The starting design is a nanobody of 114 residues, modelled against a cupin from Alphaproteobacteria.

Target sequence: MNIGTSILFENEKIRIWDFKLAQGQSTELHRHLHDYLFVYVTPDNELSITVPNGRDYVQRSPDGYVGYFELPETEDPQMTHMATNIGKGVHRQILVEFLETKKAYAD

Starting nanobody: QVQLVESGGGLVQVGGSLRLSCVVSGSTFSNKNVGWYRQAPGKRREMVADIMSGGGESYAGSVKGRFTISRDNAKKTSYLQMNNVKPEDTGVYYCRLATRTLYWGQGTQVTVSS

Backbone model:
Amino acid sequence: MNIGTSILFENEKIRIWDFKLAQGQSTELHRHLHDYLFVYVTPDNELSITVPNGRDYVQRSPDGYVGYFELPETEDPQMTHMATNIGKGVHRQILVEFLETKKAYAD
Amino acid sequence: QVQLVESGGGLVQVGGSLRLSCVVSGSTFSNKNVGWYRQAPGKRREMVADIMSGGGESYAGSVKGRFTISRDNAKKTSYLQMNNVKPEDTGVYYCRLATRTLYWGQGTQVTVSS
């Protein structure tokens, strides 16, 4: 399942994604199964996150913002979501997945 | 042992304000995401607000513009400022520390009276 736009690098330990959303664009629904981090590389980011089995939310973050997520043993419904860029410009981030942390949640 | 202790709940009139606090002990704090969830009777526990280690804030649509999440890393504390409260804000508010294990506080009751 693709959590980003294109893969920049991958080995047995990490996968690095480029992630780009034009103004008004949305991702597909995706399920995070690895610990991951991201770095926002555009200014003034605002994302609307749709969470089918949880609570939709809006996130605002500056340029250079880093988020880091350790996935829990019990699946968090908030980690299956889609994002829509509701900001005023292009949203871009670099995502890193930690492949050795893969979770095997029930379907 | 990781502990999360919420405080600041209570009775508040519609349109009023409350400030909730969550003190974390037994874990590093500044490098972790912390959030607030709430549970109304007969409903599931739902996300209200989250503040990431890097400072990014997320809010459920129903509270955006009325609630503000913040953190004080030196005190290992997260705050939820609740303004212009509504009857649907009634519930038990839980602090959550997002790690490999999801740690939850015991909850603090917020009751919005008309």

Residues are numbered sequentially along each chain, not by an antibody scheme. Nothing here is measured in a lab: both the structures and the verdicts come from computation.

The nanobody's CDR2 lies along a target strand, with E57 and Y59 forming backbone hydrogen bonds to target R60 and V58. Its M52 rests on the target's aromatic F38, Y65 and F69, and N33 in CDR1 hydrogen-bonds to the backbone of target Y68. In CDR3, R96 and R100 form salt bridges with target D76 and D35, while L102 lies against target P72. Framework residues surround target R55, and framework K64 pairs with target E46.

Each variant is built on, and compared with, the best design so far, called the template. The starting design is the first template.

What happens when N33A/M52F shortens one side chain and makes another aromatic?

Prediction: The pair is harmful, and the model cannot place the variant reliably. Alanine lacks the amide that reaches the backbone of target Y68, and a rigid ring may fit among target F38, Y65 and F69 less easily than flexible methionine. Either mutation could be responsible.

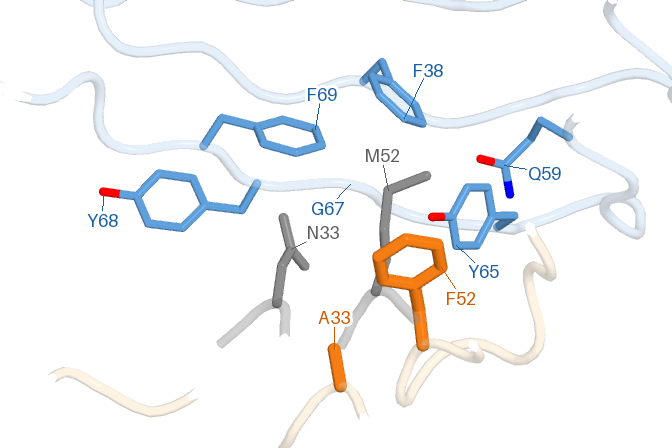
M52F and N33A near target F38, Y65, Y68 and F69, with old side chains in gray, new ones in orange and target residues in blue. These views use one predicted model apiece and draw its polar contacts as dashes; the text goes by what most predictions agree on, which may be fewer bonds.

How does the interface respond to T99D in CDR3?

Prediction: This mutation is harmful, leaving the binding position uncertain. The threonine only grazes target E70, L71 and P72. Aspartate brings a negative charge near E70, so repulsion is a plausible cause.

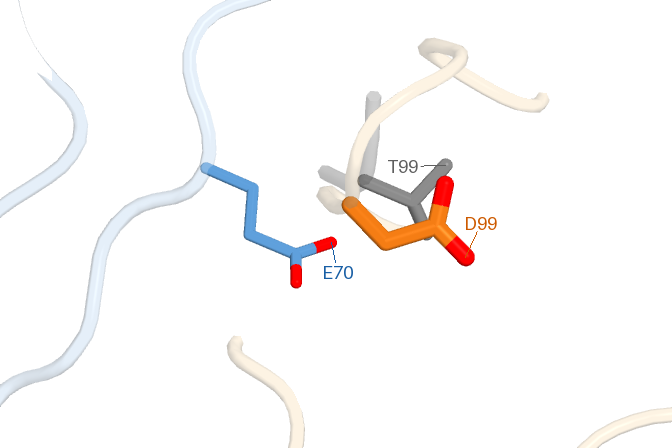
T99D beside target E70.

What does M52Q/T99S/L102M do across CDR2 and CDR3?

Prediction: Together they are harmful, and no dependable complex emerges. Position 52 becomes polar beside the target's aromatic cluster, 99 loses a methyl group, and 102 trades a branched side chain for a linear one at target P72. The contacts do not reveal which matters.

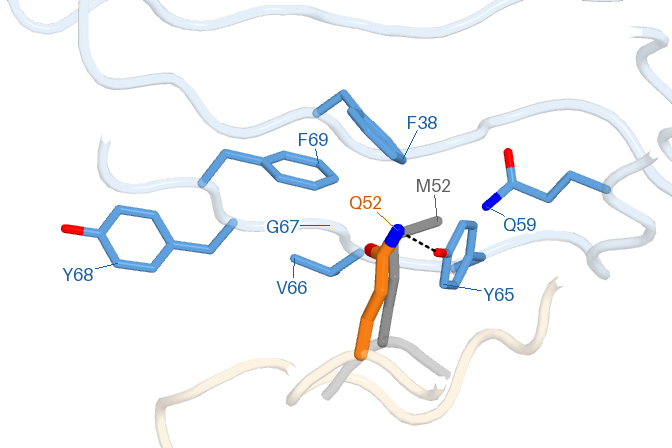
M52Q with target F38, Y65 and F69 nearby.

What follows from putting a ring on CDR2 with G54F?

Prediction: The effect is harmful, with no clear docking arrangement. G54 skims target Y65 and V66. Phenylalanine may crowd them, or the loop may need a backbone shape that glycine adopts more easily.

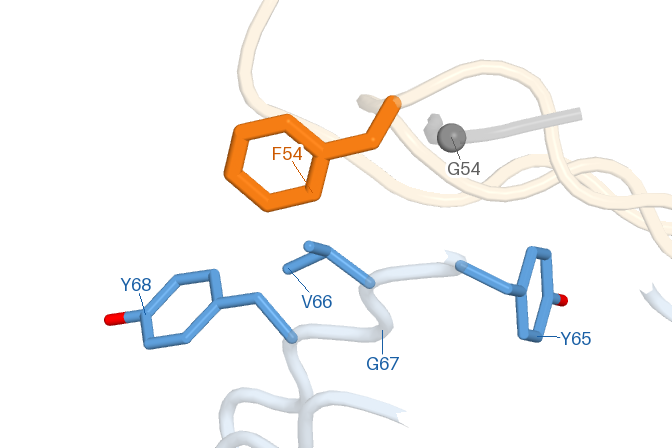
G54F next to target Y65 and V66.

How does N33M fare on its own?

Prediction: It is harmful, and the model loses confidence in the complex. Methionine replaces the small amide at the backbone of target Y68 with a longer, nonpolar chain. That suggests this spot prefers an uncharged polar group.

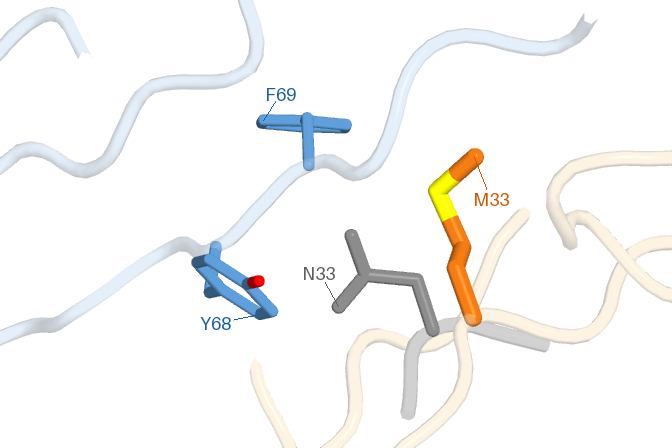
N33M beside target Y68 and F69.

What about N33V/S53L/G55S, spanning CDR1 and CDR2?

Prediction: The combination proves harmful and yields no reliable placement. Valine removes the amide facing target Y68, leucine adds hydrophobic bulk where S53 has no consistent contact, and serine restricts a glycine that brushes target Y65. Their effects cannot be separated.

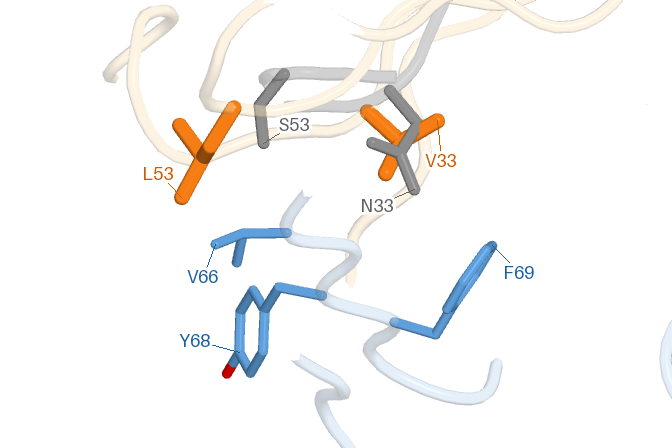
N33V and S53L with target V66, Y68 and F69.

Where does G54Y/Y59R/T99P leave the design?

Prediction: These mutations are harmful as a group, and the fit becomes uncertain. Position 54 again receives a ring near target Y65 and V66. Arginine adds charge to the strand paired with target V58, and proline constrains CDR3 near target P72. The earlier G54F result makes the ring a reasonable suspect.

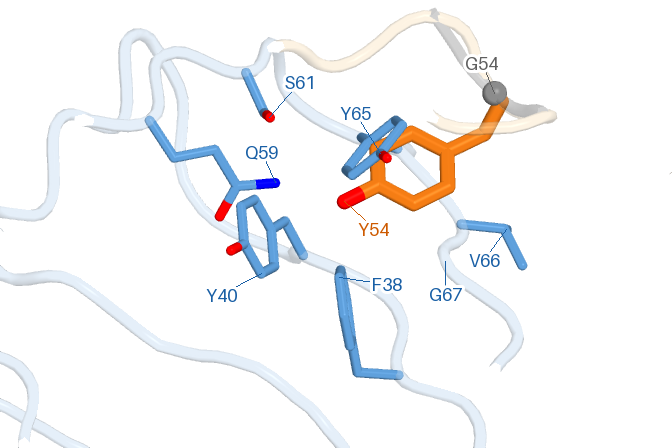
G54Y near target Y65 and V66, with the variant overlaid on the template's pose.

What is the effect of two valines, M52V/G55V?

Prediction: A harmful one, with no convincing bound arrangement. Valine may be too short to reach target Y65 and F69 from position 52. At 55, its branching could strain a glycine-rich turn.

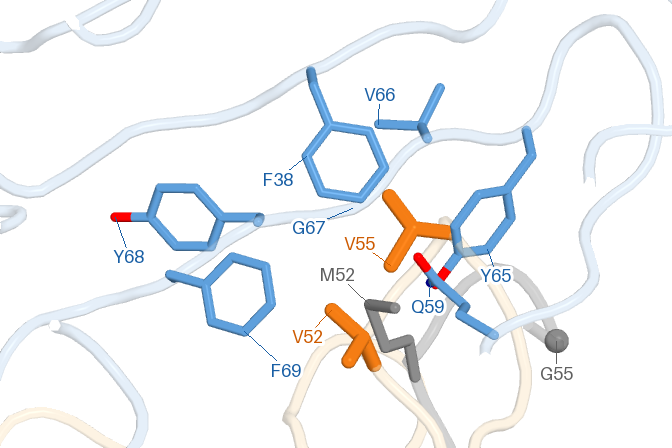
M52V and G55V near target F38, Y65 and F69, with the variant overlaid on the template's pose.

How does the complex take N33G/G56W/S58R?

Prediction: The variant is harmful, and its position on the target is unresolved. Glycine removes the side chain at target Y68. Tryptophan and arginine may overfill the places where G56 approaches target R60, S61 and Y65 and where S58 meets target Y57.

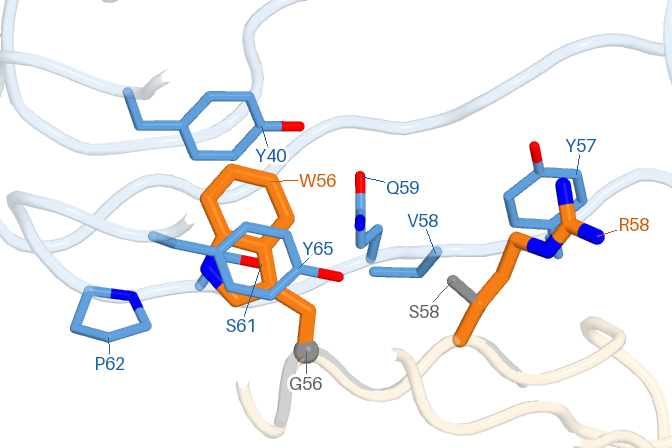
G56W and S58R near target Y57, Q59, S61 and Y65, with the variant overlaid on the template's pose.

What comes of M52Q/G56A/T99S?

Prediction: This set is helpful and becomes the template. A56 nestles against target Q59, S61 and Y65, where glycine made only glancing contact. Q52 keeps Y65 and F69 but gives up F38, and S99 stays as peripheral as threonine was. Elsewhere, binder R100 gains packing on target E73, while N33 loses its hydrogen bond to Y68.

M52Q and T99S also appeared in a harmful variant, alongside L102M. That points toward alanine's methyl group filling a small gap, although G56A is not tested alone.

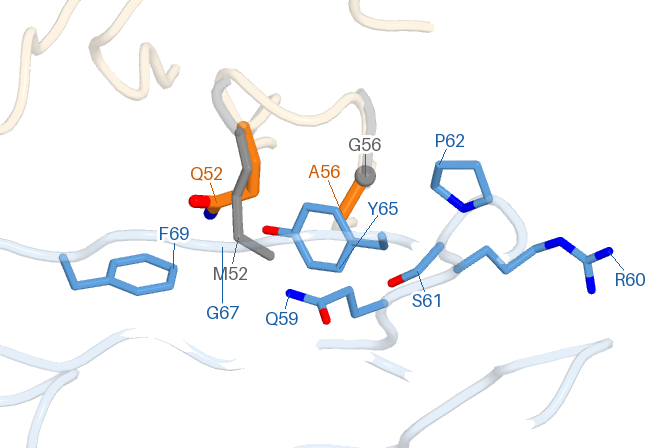
M52Q and G56A with target Q59, S61, Y65 and F69.

What happens when G54E/Y59D adds two acids to CDR2?

Prediction: The result is severely harmful, with no trustworthy complex. Glutamate puts bulk and charge near target P62, Y65 and V66. Aspartate is a poor strand former and may disturb the backbone pairing with target V58.

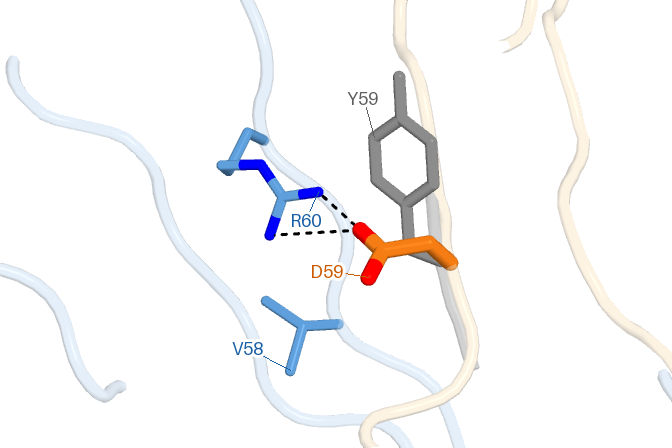
Y59D beside target V58 and R60.

What does L102F change at the end of CDR3?

Prediction: It is harmless, with no real gain, so the template stays. The ring keeps target P72 and also reaches D76, and binder T101 gains a hydrogen bond to target E73. However, binder R44 and S62 lose hydrogen bonds to target N53 and R55, and R100 loses its packing on E73. The gains and losses may cancel.

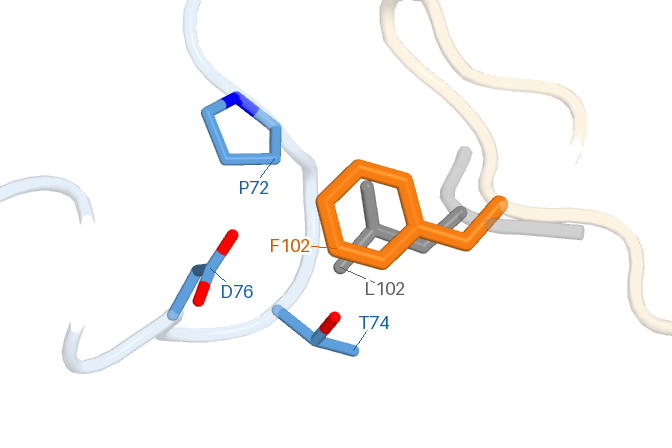
L102F with target P72, T74 and D76.

How does CDR3 respond to R100Y/T101I?

Prediction: The pair is very harmful, and the model finds no secure placement. R100 forms a salt bridge with target D35, lies against E70 and E73, and hydrogen-bonds to the backbone of L71 and E73. Tyrosine cannot supply its positive charge. That seems the likelier cause, since T101 hardly meets target E73, but neither mutation is isolated.

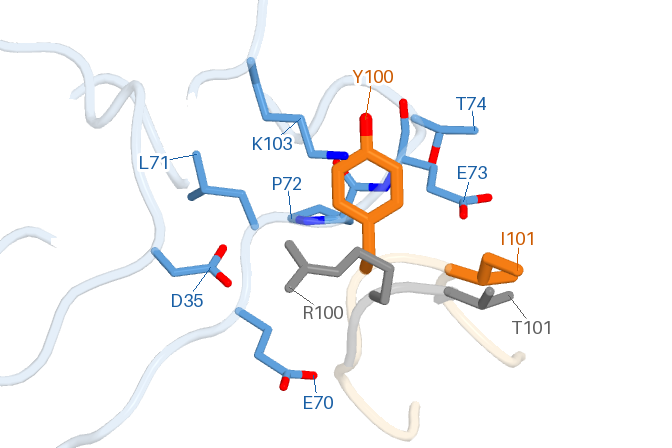
R100Y and T101I near target D35, E70, L71 and E73, with the variant overlaid on the template's pose.

What follows when N33W/A56N enlarges two side chains?

Prediction: The change is strongly harmful and leaves the docking in doubt. In this template N33 only brushes target Y68 and F69, yet tryptophan may be too large there. Asparagine could also overfill the space that A56 occupies between target Q59, S61 and Y65.

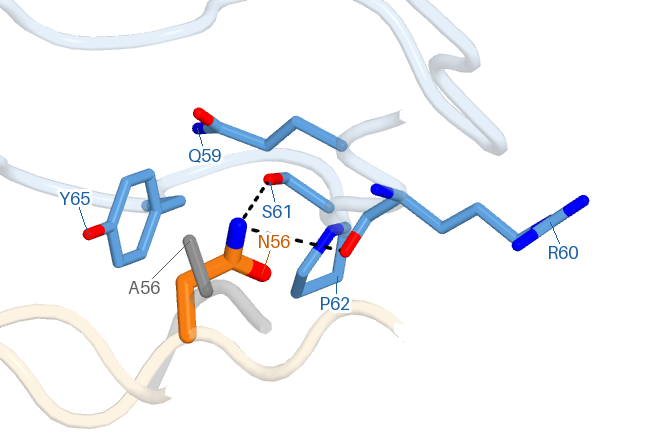
A56N among target Q59, S61 and Y65.

What about N33D, which changes charge while keeping nearly the same shape?

Prediction: It is harmful by a wide margin, with no reliable pose. Aspartate cannot donate a hydrogen bond, and its charge may be unwelcome beside the backbone and rings of target Y68 and F69. A light contact can still be chemically selective.

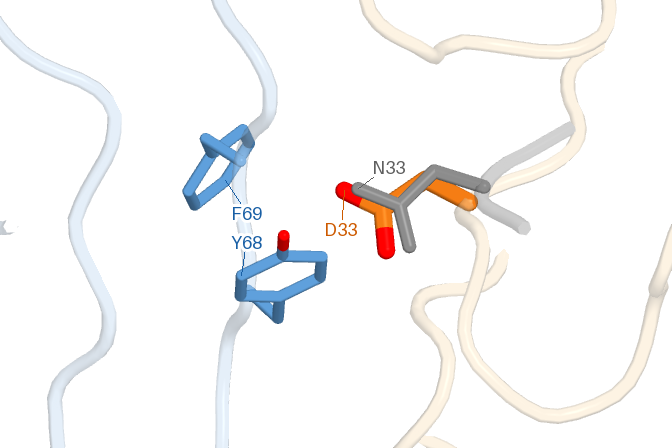
N33D next to target Y68 and F69.

How do the two hydrophobic mutations A98L/L102M fare?

Prediction: They are helpful, and both enter the template. M102 contacts target D76 as well as P72, whereas L98, like the alanine before it, has no persistent target contact. Binder N33 regains its hydrogen bond to Y68, and R44 loses its bond to the backbone of target N53.

Methionine's flexible reach may suit this surface, or leucine may help shape CDR3. Since L102M was also part of a harmful variant, its value may depend on the accompanying mutations.

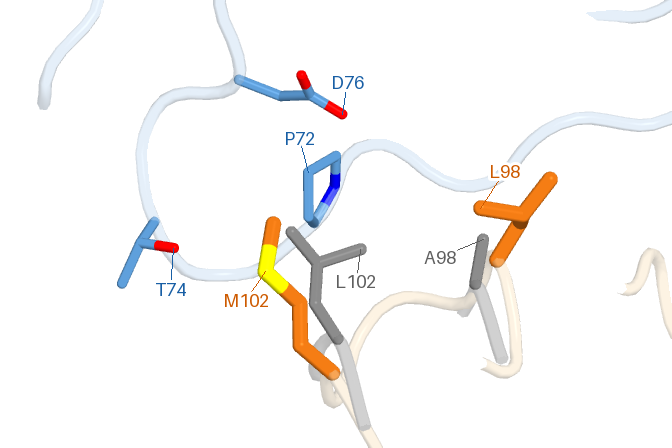
L102M and A98L with target P72, T74 and D76.

What does Q52Y/G55Y/E57D do to CDR2?

Prediction: This trio is highly harmful, and no well-defined complex results. Two tyrosines may crowd the surface around target P62, Y65 and F69. E57 holds target R60 through its backbone, a pairing that aspartate could keep in principle but may favor less.

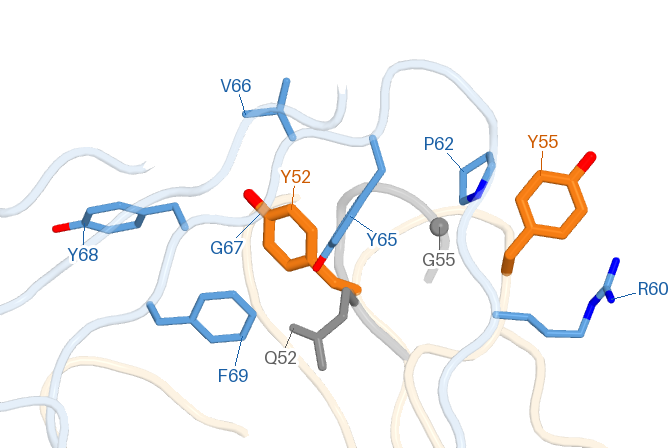
Q52Y and G55Y near target P62, Y65 and F69, with the variant overlaid on the template's pose.

And what of N33K/G55Y/T101P, which alters all three CDRs?

Prediction: The outcome is again very harmful, with the placement uncertain. Lysine brings charge to the contact with target Y68, and tyrosine adds bulk near P62 and Y65. Proline stiffens the backbone beside binder R100 and might disrupt its pairing with target E73. No single culprit can be named.

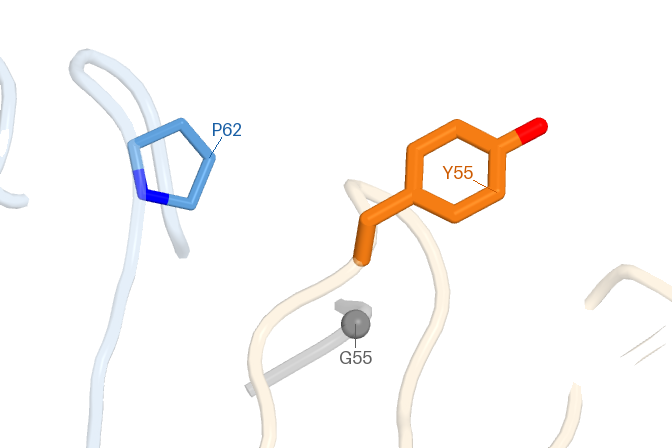
G55Y beside target P62.

What happens when N33Q lengthens the side chain by one carbon?

Prediction: The mutation is helpful and is carried forward. Q33 gives up the hydrogen bond to target Y68 and only grazes F69. Binder L98 now rests on target P72, while R100 loses a backbone hydrogen bond to E70 and its packing on E73.

These contacts do not clearly explain the gain, but they show that the Y68 bond is dispensable. Set against N33M and N33D, the result suggests that a neutral amide suits this position.

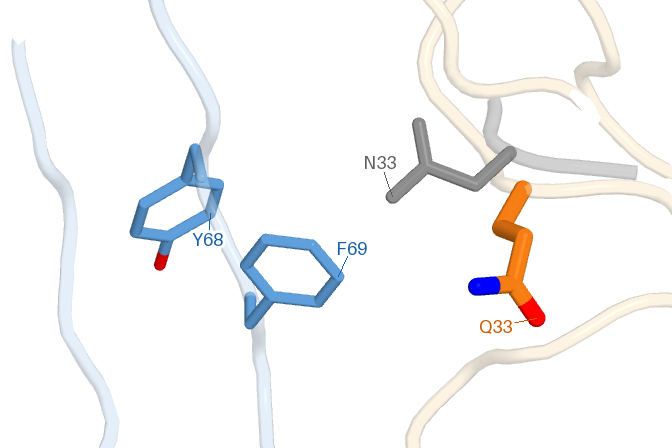
N33Q beside target Y68 and F69.

That variant is the best overall, carrying N33Q/M52Q/G56A/A98L/T99S/L102M. It is predicted to be far better than the start, although the modelled interface is only moderately confident and real binding remains unknown.

Final nanobody: QVQLVESGGGLVQVGGSLRLSCVVSGSTFSNKQVGWYRQAPGKRREMVADIQSGGAESYAGSVKGRFTISRDNAKKTSYLQMNNVKPEDTGVYYCRLLSRTMYWGQGTQVTVSS

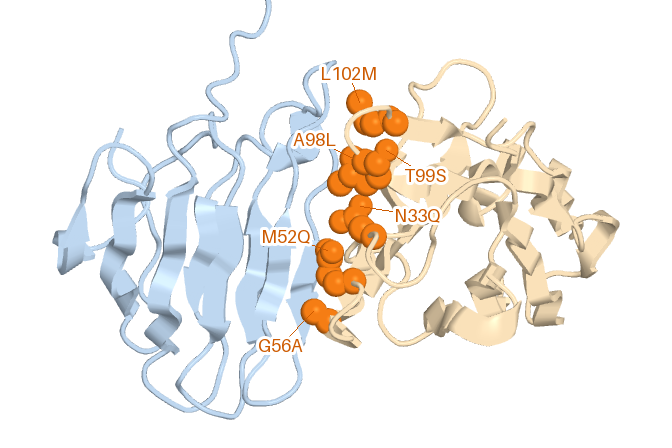
The final complex, with the target in pale blue, the binder in pale orange and side chains that differ from the start as orange spheres.

For this target, the predictions favor a CDR2 that lies close to the surface. Binder E57 and Y59 pair by backbone with target R60 and V58, and S58 contacts target Y57 and Q59. A small alanine at 56 fits against target Q59, S61 and Y65, while a flexible, unbranched side chain at 52 covers Y65 and F69. Nearby, position 33 does best with a neutral amide, especially glutamine.

In CDR3, the favored design keeps arginines at 96 and 100 for target D76 and D35, with hydrophobic L98 and M102 against target P72. It also retains the framework contacts, in which binder E46, M47, A60 and S62 engage target R55, and binder K64 pairs with target E46. Most of these framework and charge contacts are retained without being individually tested.

The clearest things to avoid are a ring at binder position 54, aspartate at 33 or 99, and methionine at 33. With less certainty, because the evidence comes from combined mutations, the predictions also discourage replacing G55, exceeding alanine's size at 56, placing a ring at 52, charging 59, adding proline to CDR3 or removing R100.